# An antibody Fv against a DUF2536 domain-containing protein

A glutamate stands out from one helix of this DUF2536 domain-containing protein, surrounded by other charged residues and a turn away from a run of nonpolar side chains. That surface, with the N-terminal segment beside it, is the site addressed by our antibody Fv. All structures and binding effects here are predictions, and none of these antibodies has been made or assayed.

Target sequence: MSIQLERIEDKVECFEATSFKELEQRINEKIDVNKALLLEVAQVNHHVYPHFKTGQPIYTAVVHFKAKQL

Starting Fv: VH: EVQLVESGGGVVQPGGSLRLSCAASGFKINKYEMHWVRQAPGKGLEWVSVIFTYGDTKYYADSVKGRFSISRDDSKNSLYLQMNSLRTEDTALYYCAKGGKDETKGGYSFLFVMGVWGQGTTVTVSS VL: QSVLTQPPSASGTPGQRVTISCSGSSSKTGVLIVNWYQQLPGTAPKLLIYSNNNRPSGVPDRFSGSKSGTSASLAISGLQSEDEADYYCAAISITTFFVFGGGTKLTVL

Folding the sequences together gives this model.
């Protein structure tokens, strides 16, 4: 018989950083926190685009965290 | 030597505000999750809030959400707790605590391991 | 109902082995990873056990932790008078994020 977690459901988190290294570090911190809450990464989408005022690159990610089945 | 020293406690009326400070030494505060934990007189420990290393990830206990705000100043190596709309049930000794543990290991199994605590600062909310 | 349930008190005599339980709920704790804290009278809490069964430096080996399913246990062998303290388990809670148990007051008779 599987155990249903009381309040664990899929979630999407968005990340923005000014460098690739910072983006990676932000995502990895959230992976660690969410793993303890029985969420695992299902998908990562990444884009880089210019900041609308300065033109500097903005590194973004949208991460889908999927509820882990027990 | 790793140390945490809380300050800013005092006596305040219900509905009032206080700002607690926690000065860290012996480590860089932005490298670890940092916590506030409180203990009402004669009661057990109650976790209050956490701020993670990048500072934009914060969590609060339901009992304080919307009234308390955790923040830090990396240049002063200090953690803060802004407490607004204070209630009598907020009366407690407030500790700050350093998250993480032994530098030889990482990953989620070491999250919320509060290895270093301050001495606490007392907040009394009374009419 | 507390996410982590501890007995409010425990007792033993010097030299005995005492265990303190910490019961979680699988629907509220998810992966149960338990830390234990000791609080001597009038002092700040001190980390005693982390990640279920690991001792930090400076904690005597007579303190041990274990976990089975949604229950965790702190064992103190060779009980000493200085072990008289409050003991708290703590874990991640998926409903409230982080939680301490209610605490157990250990009396050494």

Numbering is sequential along each chain. Antibody residues are labelled heavy-chain or light-chain, and all others belong to the target.

The glutamate is Glu29. At the start it hydrogen-bonds to heavy-chain Thr53 in CDR-H2, while heavy-chain Asp56 forms a salt bridge with Arg26. CDR-H3 and CDR-L3 cover the nonpolar run of Val33, Ala36 and Leu37, and CDR-L1 reaches Glu6. Each design is built from the current lead, initially this Fv, and compared with it.

## The nonpolar patch and its borders

With light-chain F97Y, computed binding goes down sharply. The phenylalanine rests against Val33 and Leu37, and the tyrosine version yields no reliable model of the complex. The added hydroxyl probably suits these hydrocarbon neighbours poorly, since they offer it no hydrogen-bond partner.

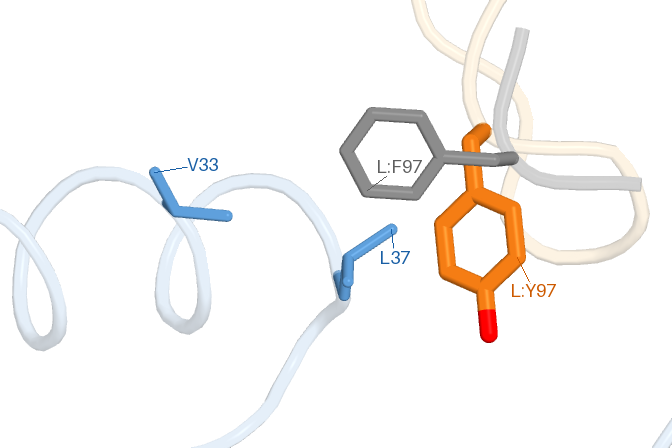
Light-chain F97Y beside Val33 and Leu37, with the old side chain in gray, the new one in orange and target residues in blue. Each close-up shows one of several predicted models, with close polar atoms joined by dashes; the discussion ignores those that don't recur across predictions.

A design combining heavy-chain T53Y, T57E and Y59E with light-chain S27W underperforms badly in silico. The original residues bond to Glu29, pack against Lys30, graze Lys11 and Val33, and pair with the Glu6 backbone, respectively. No dependable structure emerges, though extra acids near Glu29 are one plausible liability.

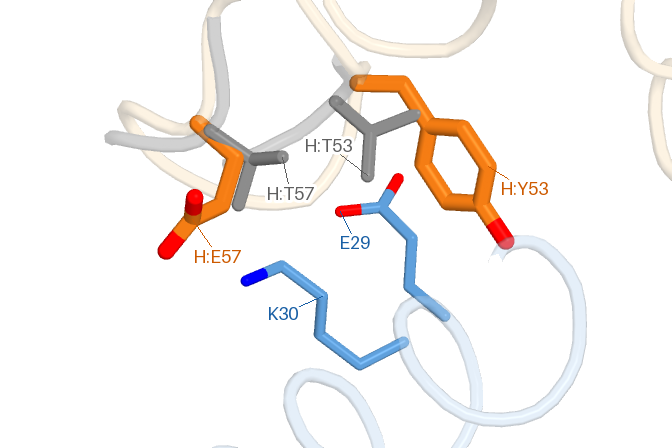
Heavy-chain T57E and T53Y near Glu29 and Lys30, with the variant overlaid on the earlier pose.

Light-chain I94W is predicted to bind worse. The isoleucine nestles among Leu5, Ile8 and Leu37. The tryptophan complex cannot be placed with confidence, but a rigid indole may simply be too large here.

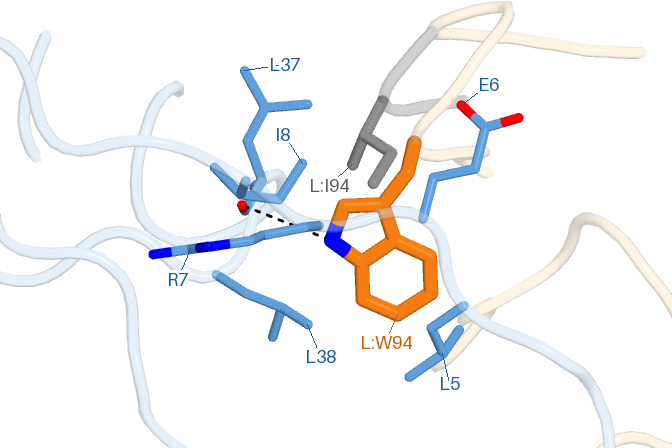
Light-chain I94W among Leu5, Ile8, Leu37 and their neighbours.

When heavy-chain Y59I and L111T join light-chain V31I and I92M, the modelled interaction gets much weaker. The first position lies at the edge of the interface, and the others pack against Val33, Leu38 and Ala36, respectively. Reshaping them together may spoil the nonpolar fit, although there is no trustworthy model to check.

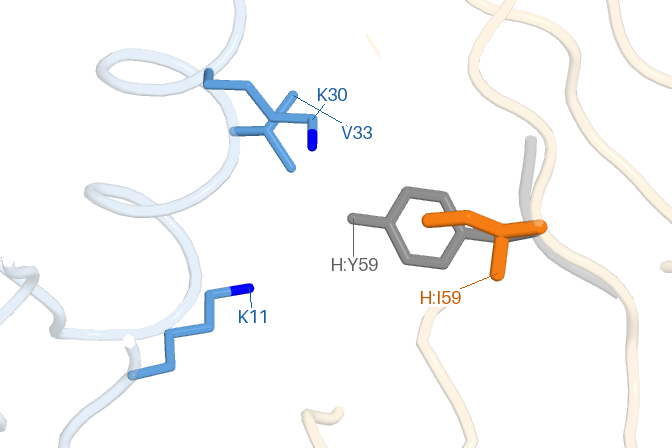
Heavy-chain Y59I near Lys11, Lys30 and Val33, with the variant superposed on the earlier pose.

## CDR-H2 along the helix

Heavy-chain D56F increases predicted affinity and becomes the current lead. The salt bridge to Arg26 disappears. In its place, the ring lies against Glu22, Gln25 and Arg26, and the residue's backbone hydrogen-bonds to Glu29. Long polar side chains have hydrocarbon stems, and covering these apparently pays better than an exposed ion pair.

The Fv also takes a different pose, in which the backbone of heavy-chain residues 54 to 57 bonds to Glu29. Removing a nearby negative charge may help the loop close around that carboxylate.

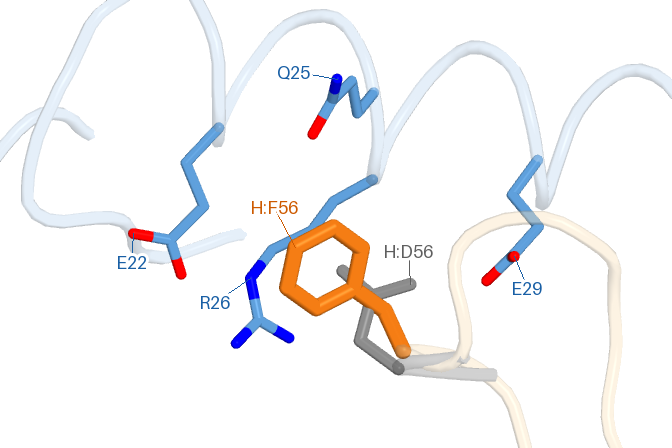
Heavy-chain D56F with Glu22, Gln25, Arg26 and Glu29, showing the old binder laid onto the new pose.

Heavy-chain Y54R with light-chain S26N, T29I and F97Y underperforms the new lead in silico. The arginine keeps the tyrosine's packing on Gln25 and Glu29 and its backbone bond, but gains no salt bridge. The CDR-L1 replacements only brush Gln4 and Glu6. As the pose shifts, light-chain residue 97 moves from Val33 to Leu37, but no single mutation can be blamed.

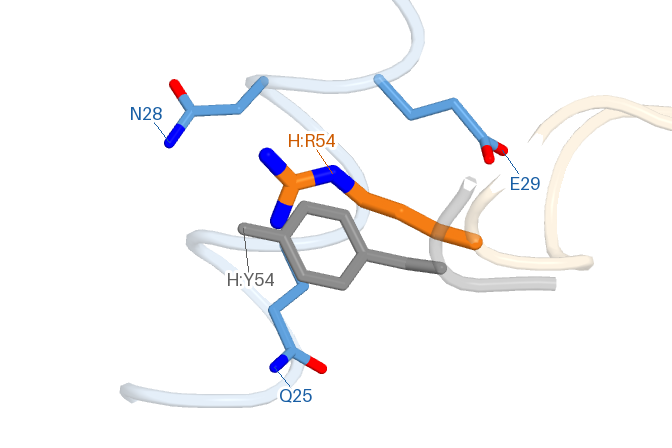
Heavy-chain Y54R beside Gln25, Asn28 and Glu29.

For heavy-chain Y54S, F56R and T57K with light-chain S27Y, predicted affinity decreases steeply. The light-chain serine has no persistent contact, but the heavy-chain mutations remove both rings from the helix, along with the threonine that bonds to Glu29. The resulting pose is uncertain. The new positive charges might also be repelled by Arg26 and Lys30.

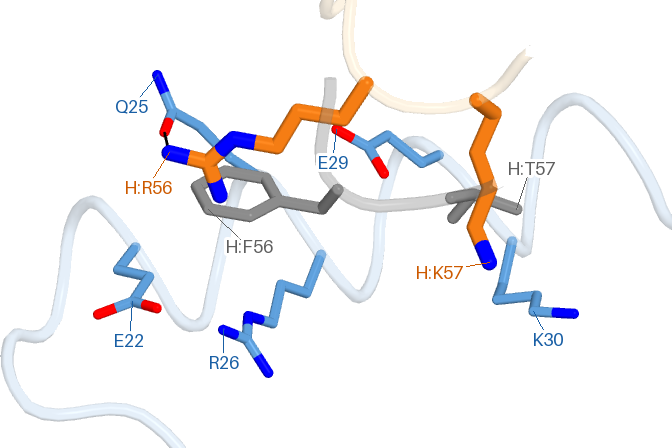
Heavy-chain T57K and F56R near Glu22, Gln25, Arg26, Glu29 and Lys30.

The design carrying heavy-chain G55L and G107P plus light-chain S26T and G30A is predicted to bind far worse. Heavy-chain Gly55 bonds to Glu29 through its backbone, heavy-chain Gly107 skims Lys35, and neither light-chain residue holds a steady contact. No reliable complex results. Glycine permits backbone angles that other residues resist, so the loops may no longer fold as before.

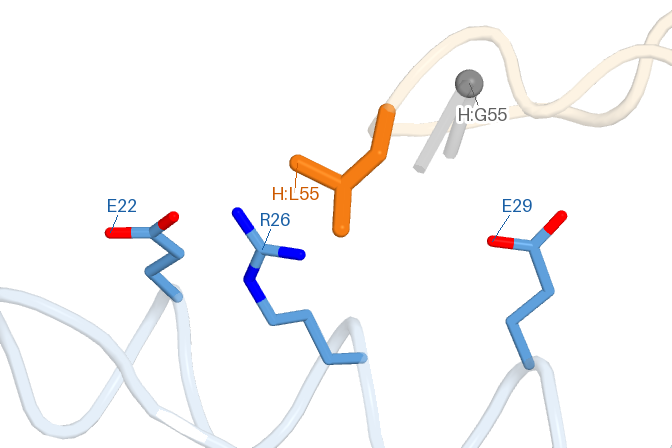
Heavy-chain G55L near Glu22, Arg26 and Glu29.

Heavy-chain Y54H alone makes the modelled interaction much weaker. The pose shifts, yet histidine keeps the packing on Gln25 and Glu29 and the backbone bond to Glu29. The contacts do not explain so large a loss. Perhaps the smaller, more polar ring covers the helix less well.

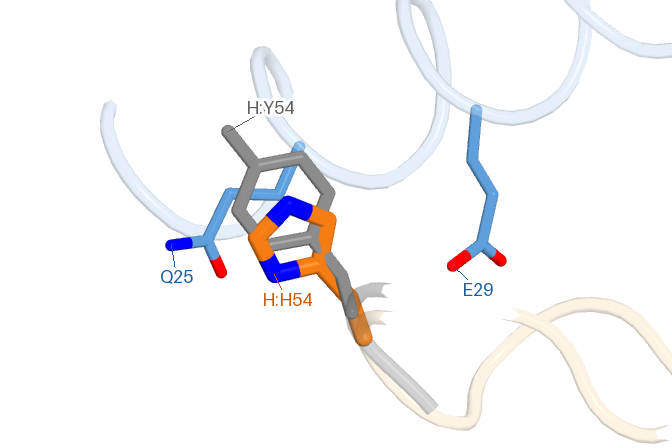
Heavy-chain Y54H against Gln25 and Glu29.

Computed binding goes down with heavy-chain F52R. Arginine still packs against Glu29 and Val33 and adds a hydrogen bond to the Glu29 backbone. In the shifted pose, heavy-chain Tyr108 gains contact with Lys35 and Ala36, but heavy-chain Phe56 loses its backbone bond to Glu29 and heavy-chain Leu111 leaves Ala36. The charged group seems to unsettle more than it adds.

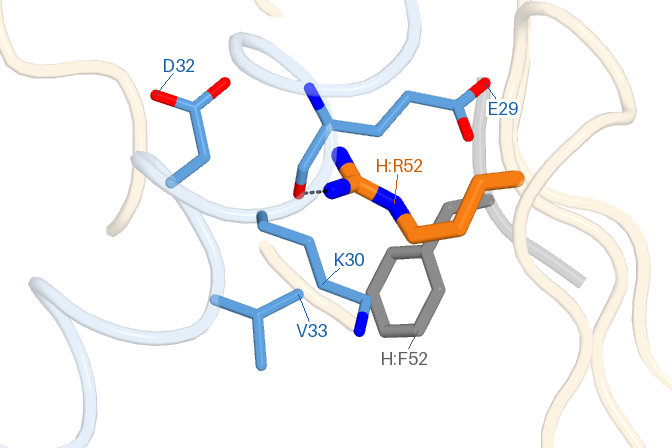
Heavy-chain F52R with Glu29, Lys30, Asp32 and Val33.

Heavy-chain T57H is predicted to bind worse. Histidine preserves the hydrogen bonds to Glu29 and the contact with Lys30, but trades packing on Glu29 for Val33. The Fv shifts, bringing heavy-chain Phe112 onto Ala36 and the light chain onto Ile3. Those gains evidently do not compensate, which suggests that compact threonine fits better beside the glutamate.

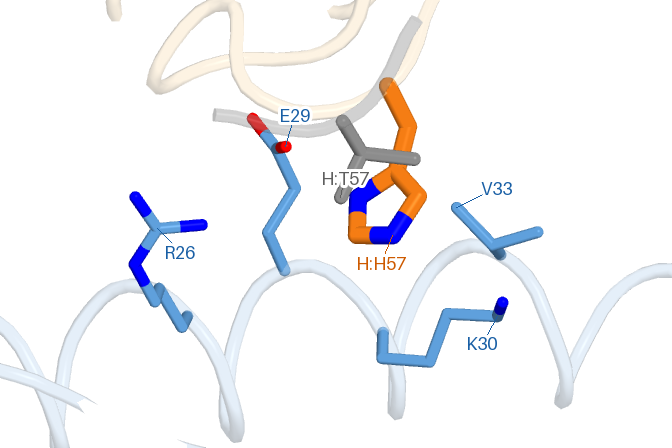
Heavy-chain T57H among Arg26, Glu29, Lys30 and Val33.

Heavy-chain Y54L and F56D, together with light-chain T29I and V31I, underperform by a wide margin in silico. The light-chain positions only graze the target's N-terminal segment, whereas the heavy-chain mutations strip both rings from the helix and return an acid to the vicinity of Glu29. Those are the likelier causes, though no credible structure is available.

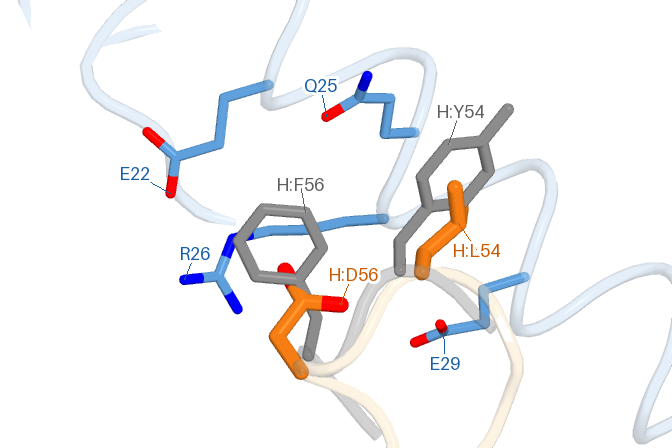
Heavy-chain F56D and Y54L near Glu22, Gln25, Arg26 and Glu29, with the variant overlaid on the earlier pose.

## Asp32 and the neighbouring helix surface

With heavy-chain F52V, F56Y, F110M and L111K, computed binding goes up, and this design becomes the current lead. Within the heavy chain, Val52 keeps the contact with Glu29 but gives up Val33, while Tyr56 adds packing on Glu29 and a hydrogen bond to Gln25. Position 110 makes no lasting contact before or after, and position 111 moves from Ala36 to Asp32, where a positive charge should be welcome.

The pose shifts too, so that heavy-chain Asp102 forms a salt bridge with Lys35 and heavy-chain Phe112 covers Val33. The gain belongs to the combination, since none of its mutations is isolated.

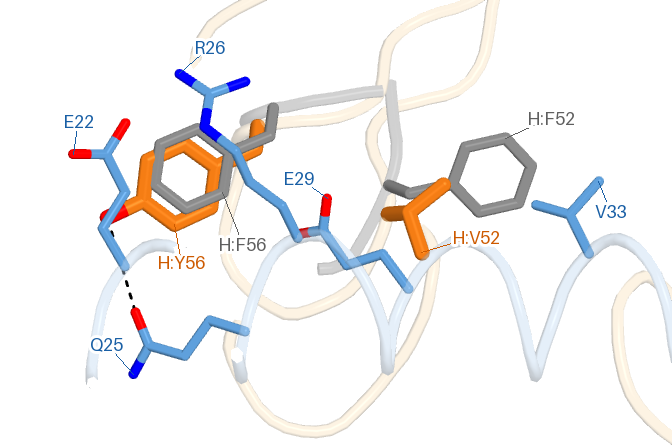
Heavy-chain F56Y and F52V with Glu22, Gln25, Arg26, Glu29 and Val33.

Heavy-chain V52F, T53K and Y56F with light-chain F97L outperform that lead in silico and are carried forward. Heavy-chain Phe52 now spans Glu29, Asp32 and Val33, and heavy-chain Lys53 makes a salt bridge with Asp32, which the threonine scarcely reached. Heavy-chain Phe56 keeps its packing and backbone bond but drops the bond to Gln25. Light-chain Leu97 only brushes Val33, where the ring had packed.

Elsewhere, heavy-chain Ser109 gains Ala36, while the Lys35 salt bridge, heavy-chain Phe112's contact with Val33 and light-chain Leu32's with Leu5 are lost. The new ion pair and restored ring plausibly outweigh these losses, but their shares are unknown.

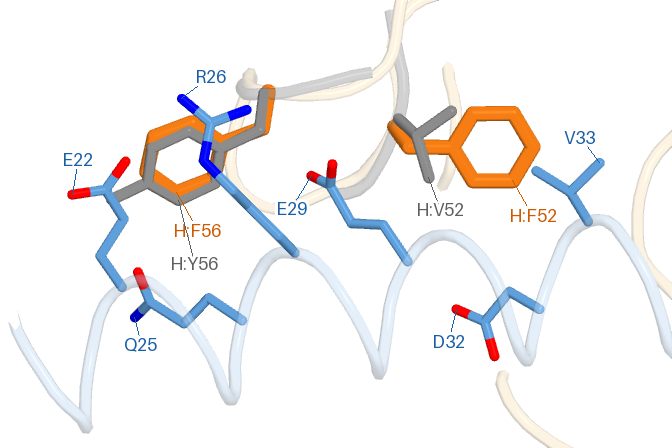
Heavy-chain Y56F and V52F along Glu22, Gln25, Arg26, Glu29, Asp32 and Val33.

## CDR-H2 and the flanking loops

Predicted affinity decreases greatly with heavy-chain K53R, Y54D and F56W plus light-chain L32H. These alter the Asp32 salt bridge partner, both rings near Gln25, and a leucine that packs and bonds against Glu6. No pose is convincing. An aspartate right beside Glu29 is suspect on electrostatic grounds.

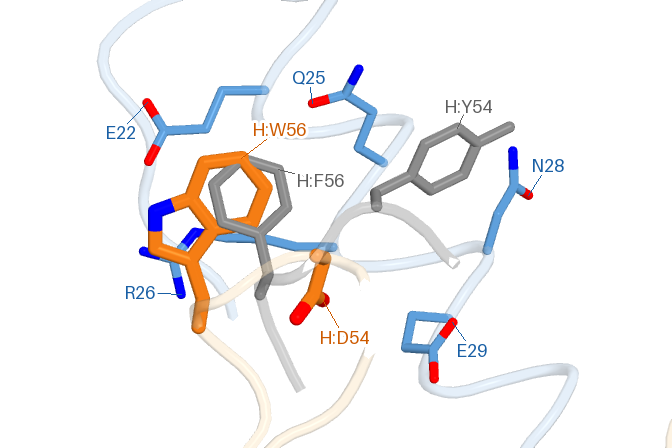
Heavy-chain F56W and Y54D near Glu22, Gln25, Arg26, Asn28 and Glu29.

Pairing heavy-chain Y54D and G107A with light-chain I33L and T95S sends computed binding far down. In the lead, heavy-chain Gly107 bonds to Lys68 through its backbone, light-chain Ile33 packs against Leu38, and light-chain Thr95 has no steady partner. The complex is again unresolved. The aspartate shared with the previous design fits the idea of repulsion from Glu29, without proving it.

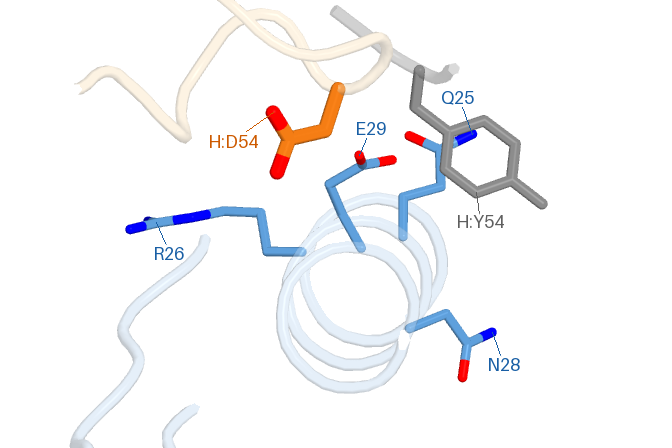
Heavy-chain Y54D beside Gln25, Arg26, Asn28 and Glu29.

The modelled interaction gets weaker with heavy-chain Y54F and T57Q plus light-chain S26D and I94F. Both phenylalanines keep their predecessors' contacts, while the light-chain aspartate loses a faint touch on Ser2 and Gln4. Glutamine gives up the side-chain bond to Glu29, instead bonding to Lys30 and reaching Val33. Heavy-chain Lys53 gains a backbone bond to Glu29, but heavy-chain Phe56 leaves Glu22 and heavy-chain Ser109 leaves Ala36. The lost packing and threonine bond may account for the decline.

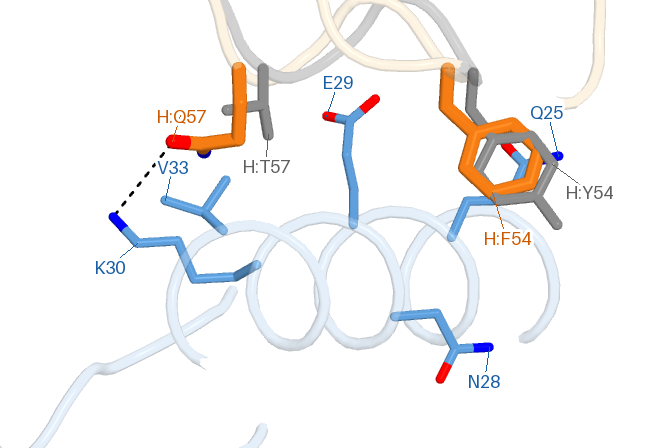
Heavy-chain T57Q and Y54F with Gln25, Asn28, Glu29, Lys30 and Val33.

Heavy-chain F52N, Y54R and Y108K with light-chain S93Y are predicted to bind much worse. The light-chain serine only grazes Leu37, but the heavy-chain mutations remove aromatic rings from Val33, Gln25 and Leu38, respectively. Lost packing is a reasonable guess, with no dependable model to confirm it.

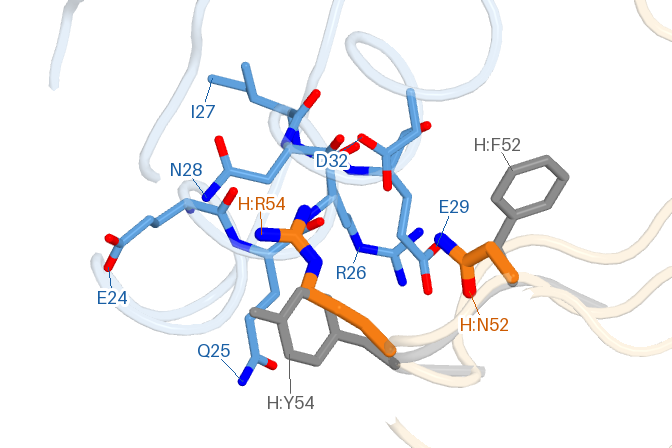
Heavy-chain Y54R and F52N near Gln25, Glu29 and Asp32, with the variant superposed on the earlier pose.

## The whole interface

The best design carries heavy-chain T53K, D56F, F110M and L111K with light-chain F97L. It is predicted to bind far better than the starting Fv, and its interface is modelled with confidence.

Final Fv: VH: EVQLVESGGGVVQPGGSLRLSCAASGFKINKYEMHWVRQAPGKGLEWVSVIFKYGFTKYYADSVKGRFSISRDDSKNSLYLQMNSLRTEDTALYYCAKGGKDETKGGYSMKFVMGVWGQGTTVTVSS VL: QSVLTQPPSASGTPGQRVTISCSGSSSKTGVLIVNWYQQLPGTAPKLLIYSNNNRPSGVPDRFSGSKSGTSASLAISGLQSEDEADYYCAAISITTLFVFGGGTKLTVL

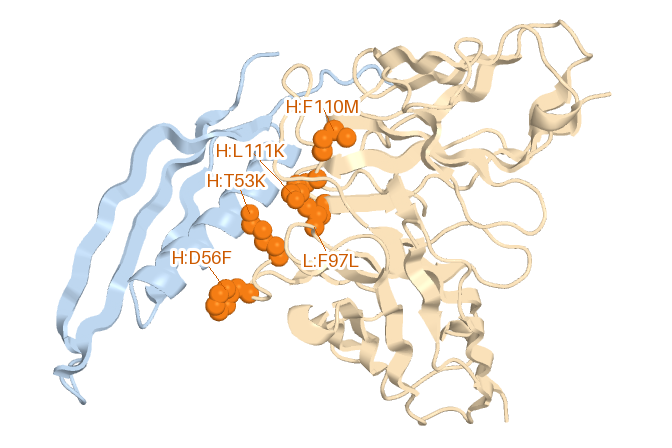
The final complex, with the target in pale blue, the binder in pale orange and side chains that differ from the start as orange spheres.

The predictions favor a CDR-H2 that wraps Glu29 with the backbone of heavy-chain residues 54 to 57, keeping glycine at 55 and threonine at 57. Around this, they favor aromatic cover on the helix: heavy-chain Phe52 over Val33, heavy-chain Tyr54 over Gln25, and phenylalanine or tyrosine at heavy-chain 56 over Glu22, Gln25 and Arg26. Heavy-chain Lys53 and Lys111 appear to suit Asp32, although both arrive in combinations.

On the nonpolar side, the favored design keeps light-chain Ile92 and Ile94 against Ala36, Leu37 and Ile8, with light-chain Ile33 and heavy-chain Tyr108 on Leu38. The predictions argue against acids in CDR-H2 near Glu29, arginine at heavy-chain 52, histidine at heavy-chain 54 or 57, tryptophan at light-chain 94 and tyrosine at light-chain 97.